# Designing a minibinder against a GNAT family acetyltransferase

The target is a GNAT family N-acetyltransferase from Eubacteriales, possibly a single domain of the full protein. The site spans an exposed edge of its β-sheet and the neighbouring helices.

Target sequence: MTGLLTCLYTDHNPQELRRELKDTLESVNDLLLLAFLDDYPVGLAHTSIRHDYVEGASTHERCAYLEAIYVDPDFRLQGIARGLTCRCEEWSHARDCRLFASDCELDNKESEDFHKSMGFQEVSRNIHFIKEIELR

Starting binder, 86 residues: RPPPPDIDYELVRRLPELANLIRIDSDDDDSSSSSNVSIVQYTGAINNEELFEYFLELLLEMMEYFGLFDDDNAFFFGRWRRRRRR

Folding the sequences together gives this model.
Amino acid sequence: MTGLLTCLYTDHNPQELRRELKDTLESVNDLLLLAFLDDYPVGLAHTSIRHDYVEGASTHERCAYLEAIYVDPDFRLQGIARGLTCRCEEWSHARDCRLFASDCELDNKESEDFHKSMGFQEVSRNIHFIKEIELR
Amino acid sequence: RPPPPDIDYELVRRLPELANLIRIDSDDDDSSSSSNVSIVQYTGAINNEELFEYFLELLLEMMEYFGLFDDDNAFFFGRWRRRRRR
Repeated sequence: MTGLLTCLYTDHNPQELRRELKDTLESVNDLLLLAFLDDYPVGLAHTSIRHDYVEGASTHERCAYLEAIYVDPDFRLQGIARGLTCRCEEWSHARDCRLFASDCELDNKESEDFHKSMGFQEVSRNIHFIKEIELR
Repeated sequence: RPPPPDIDYELVRRLPELANLIRIDSDDDDSSSSSNVSIVQYTGAINNEELFEYFLELLLEMMEYFGLFDDDNAFFFGRWRRRRRR
């Protein structure tokens, strides 16, 4: 009864994670950024160009998507997240994207505030449902 | 406690293309001090196997340093778990 859902969350499998990161790094539609203050690591970001459905965008329009952004808590509020975001936007614009989309968990207030401070507009909130099929 | 990863400047001397991947953000009007922010960027348009391997290892070390493998904090890591279906 388990099937596909249990396979989606194998984040403790380092070989699978490494493979997925390699696939991402090989993609011309993905940008990875690593940020250092002097020599100290302080953050990272990932932007993709999505061709499938993006909430709030036309189905006929390529959309840049902020897939991940992280800044070390000890270094926040120093413009690092803004710098990473701006670099992602420059890359996306150079690839002819007009829209930059993202999402966060409903209870992640910090991410919500970050997105709004960067000019993102909330377009949707979603509730997801799932059940097992118990027919013969 | 593992040491933080950093940019391998000895490798930068051997791989001039790596220096081109490093951008320094010195134009910061908001919260800038005298410190420089270096951003190492990577995209699949870069066709260089040695740079690919270097960046992949640096990324993995950085994620481990931040604890992003075992933590579903604010982390966008959970988003990367979902990317398995892309």

The binder's second strand pairs with the target strand running through Leu32, Leu34 and Phe36, while its second helix lies across the adjoining hydrophobic surface. All structures and binding effects here are computed and have not been tested experimentally.

Each mutant is compared with the parent, the best design so far, and replaces it only by doing better. Substituted residues always belong to the binder, and the residues they touch belong to the target.

## Pro4→Ala, Asp27→Pro, Leu60→Ala

Loop residue Pro4 rests on target Tyr40 and Pro41, Asp27 has no stable partner, and Leu60, in the second helix, sits against Arg18 and Leu21. Do these substitutions favour binding or disfavour it?

They strongly disfavour it, the prediction says. Ala4 and Pro27 make no lasting contact, and Ala60 only grazes Arg18. Shortening the leucine plausibly leaves a gap between the helices, though its effect is not isolated.

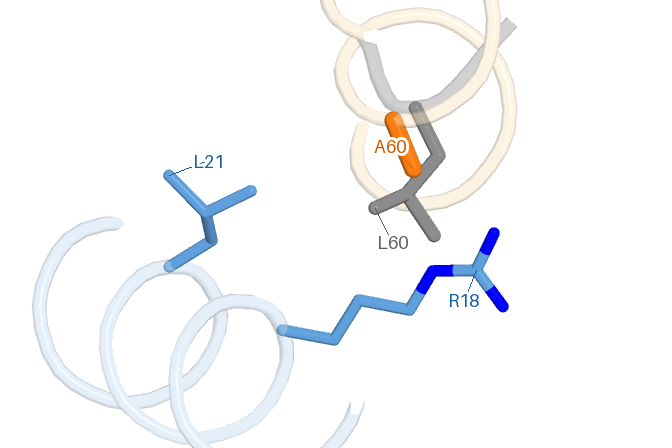
Leu60→Ala beside target Arg18 and Leu21, with the old side chain gray, the new one orange and target residues blue. These views use one predicted model apiece and draw its polar contacts as dashes; a bond that most other predictions lack is treated as absent in the text.

## Asp27→Pro, Asn36→Thr, Thr43→Asn

Asp27 is free of the target. At opposite ends of the second strand, Asn36 pairs with the backbone of target Asp38 and Thr43 hydrogen-bonds to that of Asp30. How does recognition change?

Predicted recognition worsens. Thr36 keeps its pairing and Pro27 stays free, but Asn43 loses its partner. The binder shifts, and its Tyr42 and Gly44 lose backbone bonds, suggesting that this end of the strand loosens.

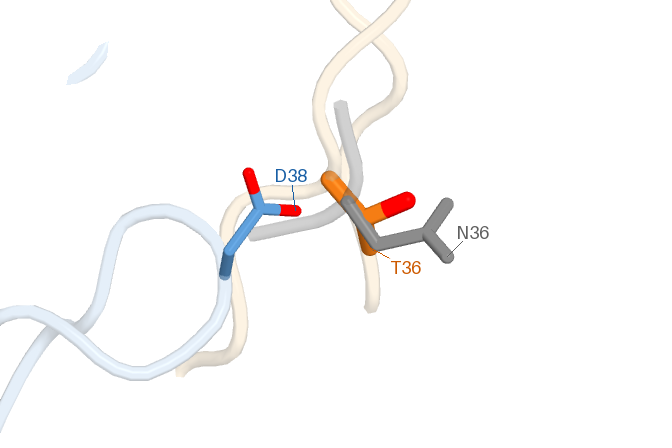
Asn36→Thr beside target Asp38.

## Ile39→Gln, Gly44→His, Arg82→Tyr

Strand residue Ile39 covers target Leu33, the backbone of Gly44 bonds to Leu25 and Ser27, and Arg82, in the third helix, forms a salt bridge with Asp103. Does this mutant strengthen the hold?

No, modelled binding is much weaker. The binder moves, His44 disengages, and Gln39 and Tyr82 merely brush the target. Glutamine is a poor match for leucine, and the close backbone approach at 44 may leave no room for histidine.

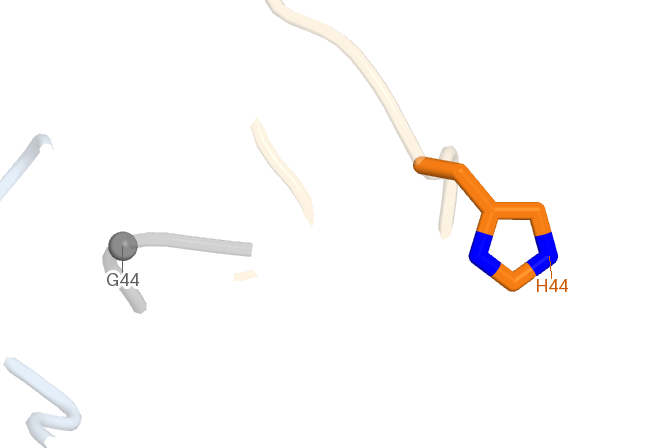
Gly44→His, with the old binder overlaid on the new pose and no target residue near enough to draw.

## Ile7→Val, Arg79→Glu, Arg83→Asn

Loop residue Ile7 contacts target Phe36, Arg79 grazes Glu67, and Arg83 has no stable partner. Do the substitutions undermine what the parent does well?

Yes, binding is predicted to suffer. Val7 still reaches Phe36 and Asn83 stays free, but in a shifted pose Glu79 lies near target Glu105. Repulsion between the two acids may contribute.

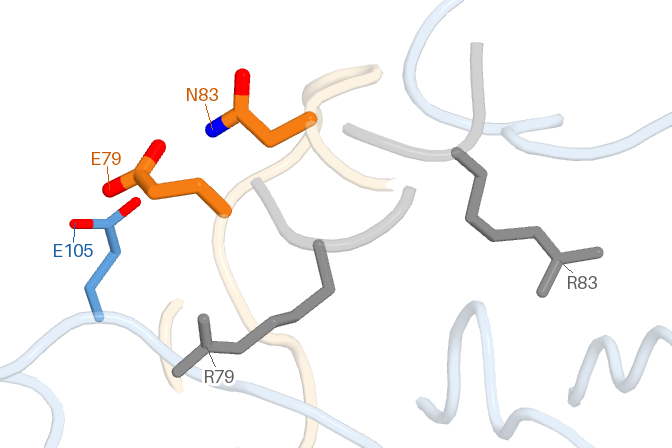
Arg79→Glu and Arg83→Asn with target Glu105, the old binder overlaid on the new pose.

## Phe52→Met, Leu68→Glu, Arg84→Glu

Phe52, in the second helix, lies on target Lys22, Leu25 and Glu26. Loop residue Leu68 touches Leu44 and Tyr70, and Arg84 forms a salt bridge with Glu20. Is binding favoured or disfavoured?

Neither, it seems from the model, so the parent stays. Met52 retains Lys22 and Leu25, while both new glutamates disengage. The binder shifts and its Arg1 finds target Asp72 and Asp74, which may offset the losses.

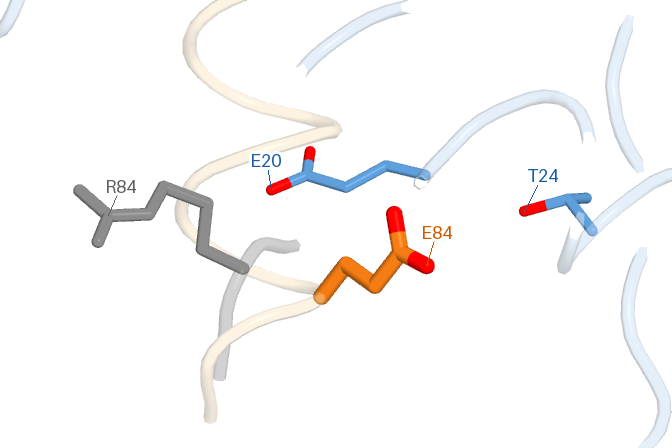
Arg84→Glu with target Glu20 and Thr24, the old binder overlaid on the new pose.

## Arg23→Ala, Leu58→Tyr, Arg85→Glu

Arg23, in the first strand, lies against the like-charged target Arg87. Leu58, in the second helix, meets Leu34 and Phe36, and Arg85 is unengaged. What happens to recognition?

It worsens sharply in the prediction. Ala23 and Glu85 find no partner, Tyr58 only skims Leu34, Phe36 and Pro41, and the pose changes. Tyrosine may be too bulky here, outweighing any relief of charge repulsion.

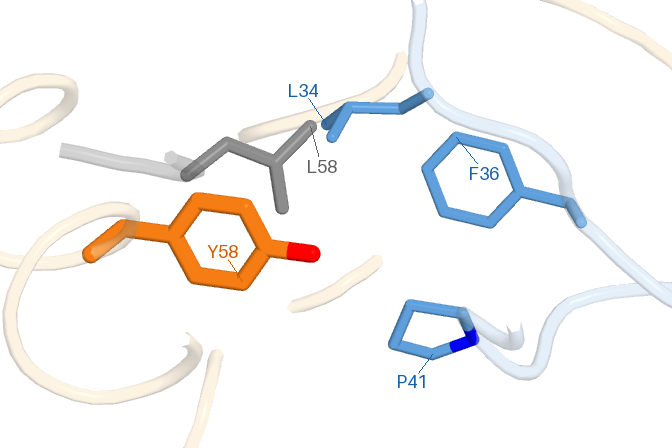
Leu58→Tyr with target Leu34, Phe36 and Pro41.

## Pro5→Ala, Glu53→Ala, Phe66→Gln

Pro5 touches target Pro41, and Glu53 grazes Arg18. Phe66, ending the second helix, spreads over Pro41, Val42, Gly43, Tyr70 and Asp72. Does the binder hold on more strongly?

No, computed binding falls steeply. Both alanines lack contacts, and Gln66 keeps only Tyr70 as the binder shifts. Losing the broad, nonpolar ring is a likely cause.

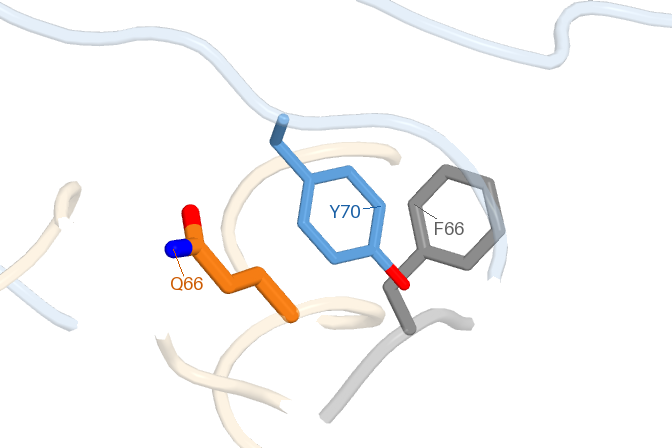
Phe66→Gln with target Tyr70, the old binder overlaid on the new pose.

## Arg79→Tyr, Arg82→Trp, Arg83→Val

In the binder's arginine-rich tail, Arg79 grazes target Glu67, Arg82 pairs with Asp103, and Arg83 is free. Does replacing them undermine the parent?

Yes, predicted binding declines. In an altered pose, Trp82 settles on His46, Glu67 and Ala68, Tyr79 brushes Ala68, and Val83 stays free. The added packing apparently fails to repay the loss of positive charge beside an acidic surface.

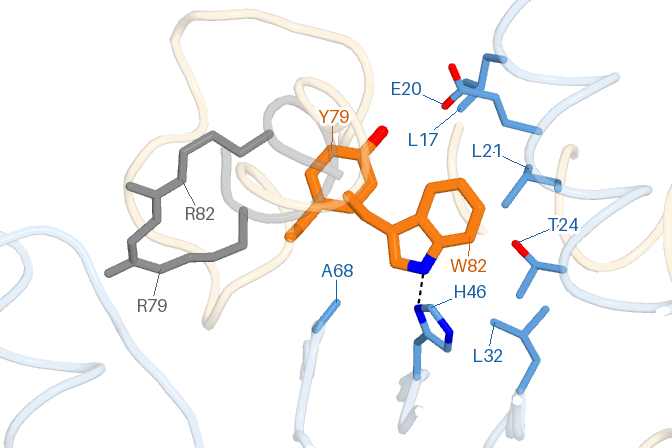
Arg79→Tyr and Arg82→Trp with target residues including Leu21, His46 and Ala68, the old binder overlaid on the new pose.

## Arg23→Leu, Tyr65→Phe, Arg81→Val

Arg23 adjoins target Arg87, and Arg81 grazes Leu8. Tyr65, in the second helix, hydrogen-bonds to Tyr40 and rests on Pro41. Do the substitutions favour binding?

The model says they disfavour it. Leu23 and Val81 have no stable contacts. Phe65 still lies against Tyr40 and Pro41, but lacks the hydroxyl for the hydrogen bond, which may explain part of the decline.

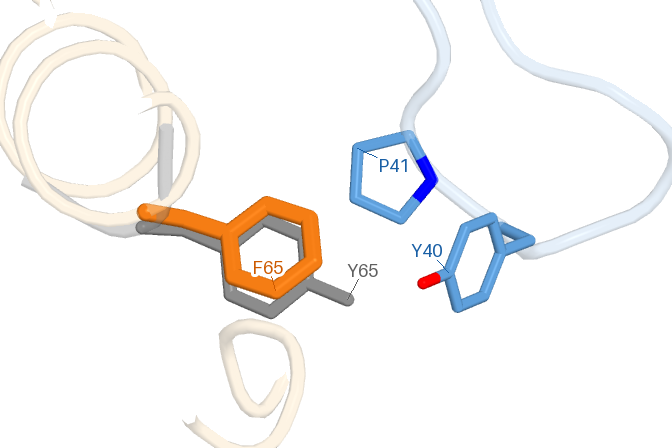
Tyr65→Phe beside target Tyr40 and Pro41.

## Gln41→Leu, Glu57→Ile, Arg86→Lys

Strand residue Gln41 touches target Leu33 and hydrogen-bonds to Arg87. Glu57, in the second helix, forms a salt bridge with Arg18, and terminal Arg86 is free. How is recognition altered?

It is predicted to be far poorer. Leu41 lies against Leu33 and Arg87 without a hydrogen bond, while Ile57 and Lys86 have no partner. The target's arginines probably prefer polar neighbours.

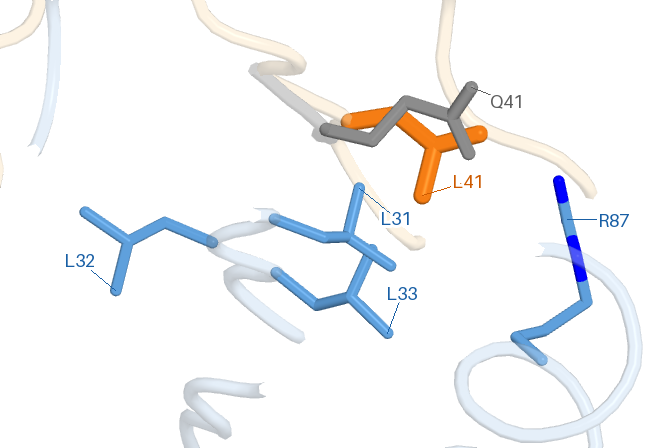
Gln41→Leu with target Leu31, Leu32, Leu33 and Arg87.

## Asn36→Thr, Ala45→Glu, Trp80→Leu

Asn36 pairs with target Asp38, and loop residue Ala45 grazes Val28. Trp80, in the third helix, contacts Leu21, Leu32 and Ala68 and hydrogen-bonds to His46. Does this mutant strengthen binding?

No, predicted binding stays roughly where it was, and the parent is kept. Leu80 disengages and Thr36 makes only glancing contact. Glu45 touches Val28 and gains a salt bridge with target Arg95, perhaps compensating.

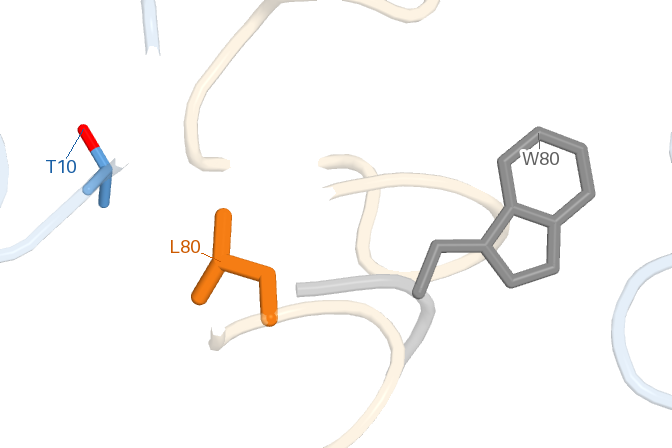
Trp80→Leu with target Thr10, the old binder overlaid on the new pose.

## Pro16→Leu, Leu59→Phe, Asp71→Pro

Pro16, in the first helix, and Asp71, in a loop, have no stable partners. Leu59, in the second helix, touches target Leu21. Do these substitutions undermine the parent?

No, they build on it: predicted binding improves, and this mutant becomes the parent. Phe59 reaches Leu21, Leu32, Leu34 and Leu44, apparently filling a pocket between the target's helix and sheet. Leu16 meets Phe36 and Asp39, bringing the first helix into play, while Pro71 has no stable contact. The credit cannot be divided among them.

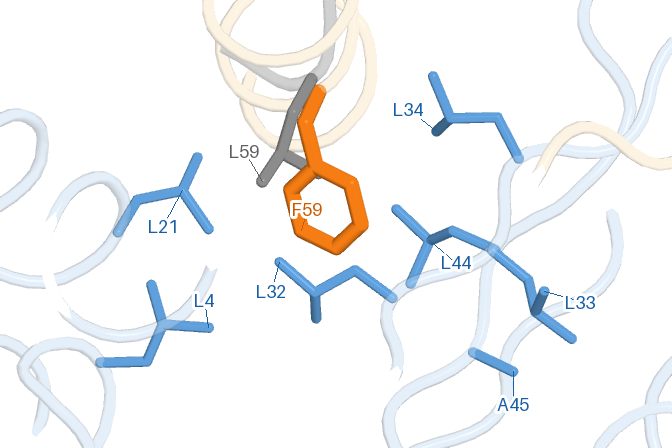
Leu59→Phe among target residues including Leu21, Leu32, Leu34 and Leu44.

## Pro4→Ala, Ser26→Val, Met63→Trp

Pro4 rests on target Tyr40 and Pro41, loop residue Ser26 is free, and Met63, in the second helix, just brushes Leu44. Is binding favoured or disfavoured?

It is favoured in the model, and this mutant becomes the parent. Trp63 spans Leu17 and Leu44, probably extending the hydrophobic core of the interface, and Val26 meets Gln78. Ala4 disengages, so the proline's contacts look expendable here.

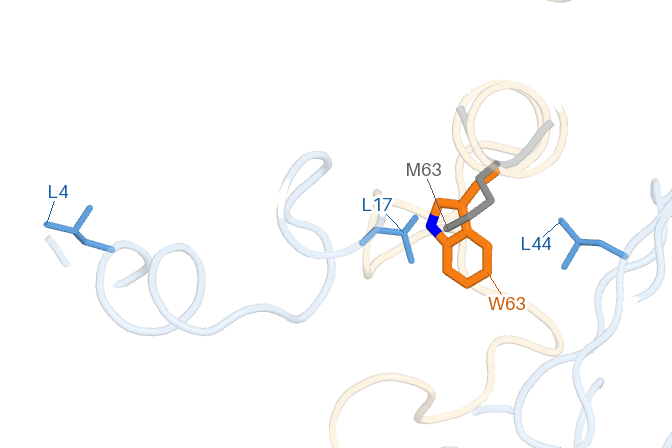
Met63→Trp with target Leu4, Leu17 and Leu44.

## Leu16→His, Phe59→Met, Trp80→Thr

Leu16 touches target Phe36 and Asp39, and Phe59 sits in the leucine pocket. Trp80 now lies among Leu17, Glu20, Leu21, Thr24, Leu32 and His46. How does recognition respond?

Predicted recognition deteriorates greatly. His16 and Thr80 disengage, and Met59 keeps only Leu21 and Leu34. The combined loss of hydrophobic packing is the likely reason. Trp80 alone cannot be blamed, since an earlier mutant lost it without an overall penalty.

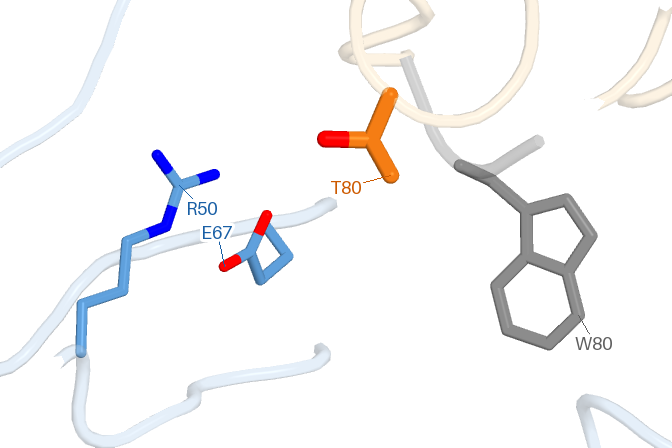
Trp80→Thr with target Arg50 and Glu67, the old binder overlaid on the new pose.

## Ile22→Pro, Ala45→Leu, Phe66→Tyr

Ile22, in the first strand, leans on target Arg87, and Ala45 grazes Val28. Phe66 covers the stretch from Pro41 to Leu44, along with Tyr70. Does the hold strengthen?

No, it is expected to be much weaker. Pro22 and Leu45 lack contacts, and the pose shifts. Tyr66 hydrogen-bonds to the Pro41 backbone and touches Tyr70 and Asp72, but leaves Val42 through Leu44. Its hydroxyl may displace the ring, and proline may disrupt the binder's strand.

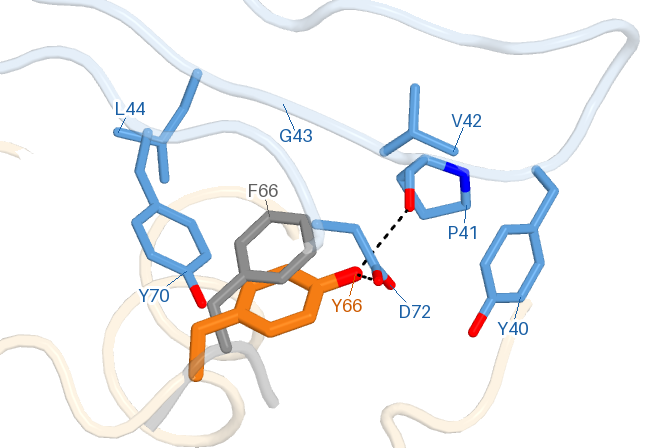
Phe66→Tyr with target Tyr40 through Leu44, Tyr70 and Asp72.

## Leu16→Arg, Ile39→Leu, Pro71→Asp

Leu16 meets target Phe36 and Asp39, Ile39 contacts Leu33 and Leu84, and Pro71 now touches His12. Does this mutant undermine the parent's strengths?

Yes, severely, according to the prediction. Arg16 gains a salt bridge with Asp39 and a bond to the Asp38 backbone, but leaves Phe36, as does binder Leu15. Leu39 trades Leu33 for Ala35 and Arg87, and Asp71 disengages. The polar gains seem unable to replace the lost packing.

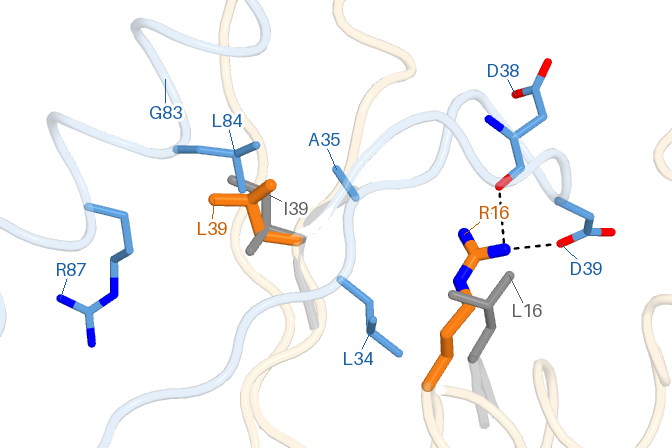
Ile39→Leu and Leu16→Arg with target residues including Asp38, Asp39, Leu84 and Arg87.

## Leu15→Asn, Phe75→Tyr, Arg86→Val

Leu15, in the first helix, touches target Phe36. Loop residue Phe75 lies on Arg76 and Glu110, and Arg86 is free. Do the substitutions favour binding or disfavour it?

They heavily disfavour predicted binding. Tyr75 keeps its partners and adds Pro73, and Val86 stays free. Asn15 disengages, and binder Tyr9 and Val12 also lose contacts, suggesting that the first helix loosens without its leucine.

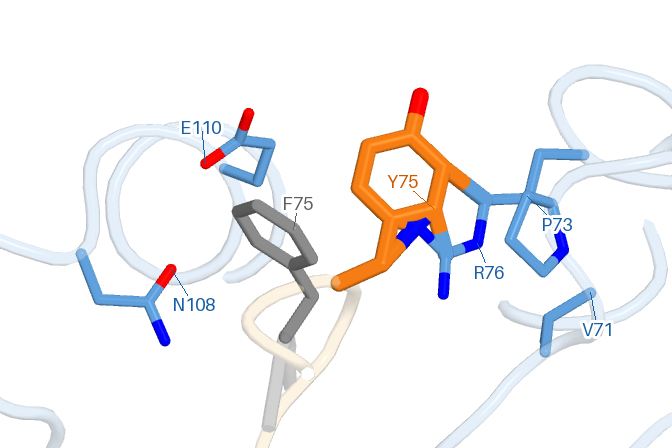
Phe75→Tyr with target Val71, Pro73, Arg76, Asn108 and Glu110.

## The resulting design and what the target asks for

The best design carries Pro16→Leu, Leu59→Phe and Asp71→Pro, followed by Pro4→Ala, Ser26→Val and Met63→Trp. It is predicted to bind better than the start, with a confidently modelled interface.

Final sequence: RPPAPDIDYELVRRLLELANLIRIDVDDDDSSSSSNVSIVQYTGAINNEELFEYFLELFLEMWEYFGLFDPDNAFFFGRWRRRRRR

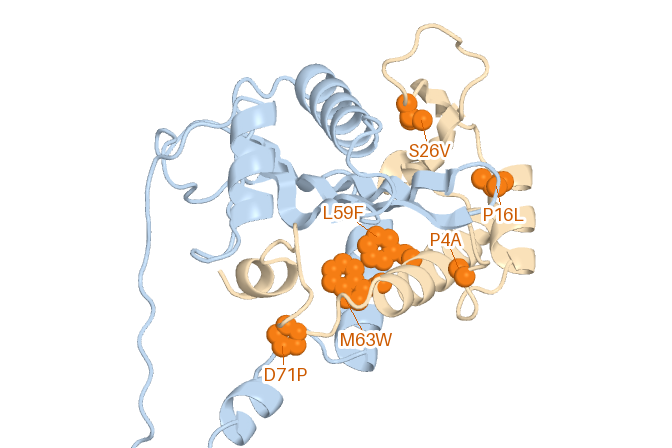
The final complex, with the target pale blue, the binder pale orange and side chains that differ from the start as orange spheres.

Because substitutions came in groups, advice on single positions is an inference. The predictions favour a binder whose residues 38, 40 and 42 pair with the target's sheet edge, with isoleucine at 39, threonine at 43 and glycine at 44.

They also favour a large hydrophobic face on the second helix. Phe59 and Trp63 cover the target's leucine-rich surface, Leu58 and Leu60 flank them, and Phe66 lies across target Pro41 to Leu44. Binder Leu15 and Leu16 add packing on target Phe36.

Around the rim, the predictions favour polar partners: binder Gln41 for target Arg87, Glu57 for Arg18, Tyr65 for Tyr40, and tail arginines near Asp103 and Glu105. Binder positions 4, 52, 68 and 84 look more forgiving.

The changes to avoid, by these predictions, are shrinking the hydrophobic anchors or making them polar, putting tyrosine at 58 or 66, introducing proline into the first strand, and replacing the rim's hydrogen-bonding side chains with nonpolar ones.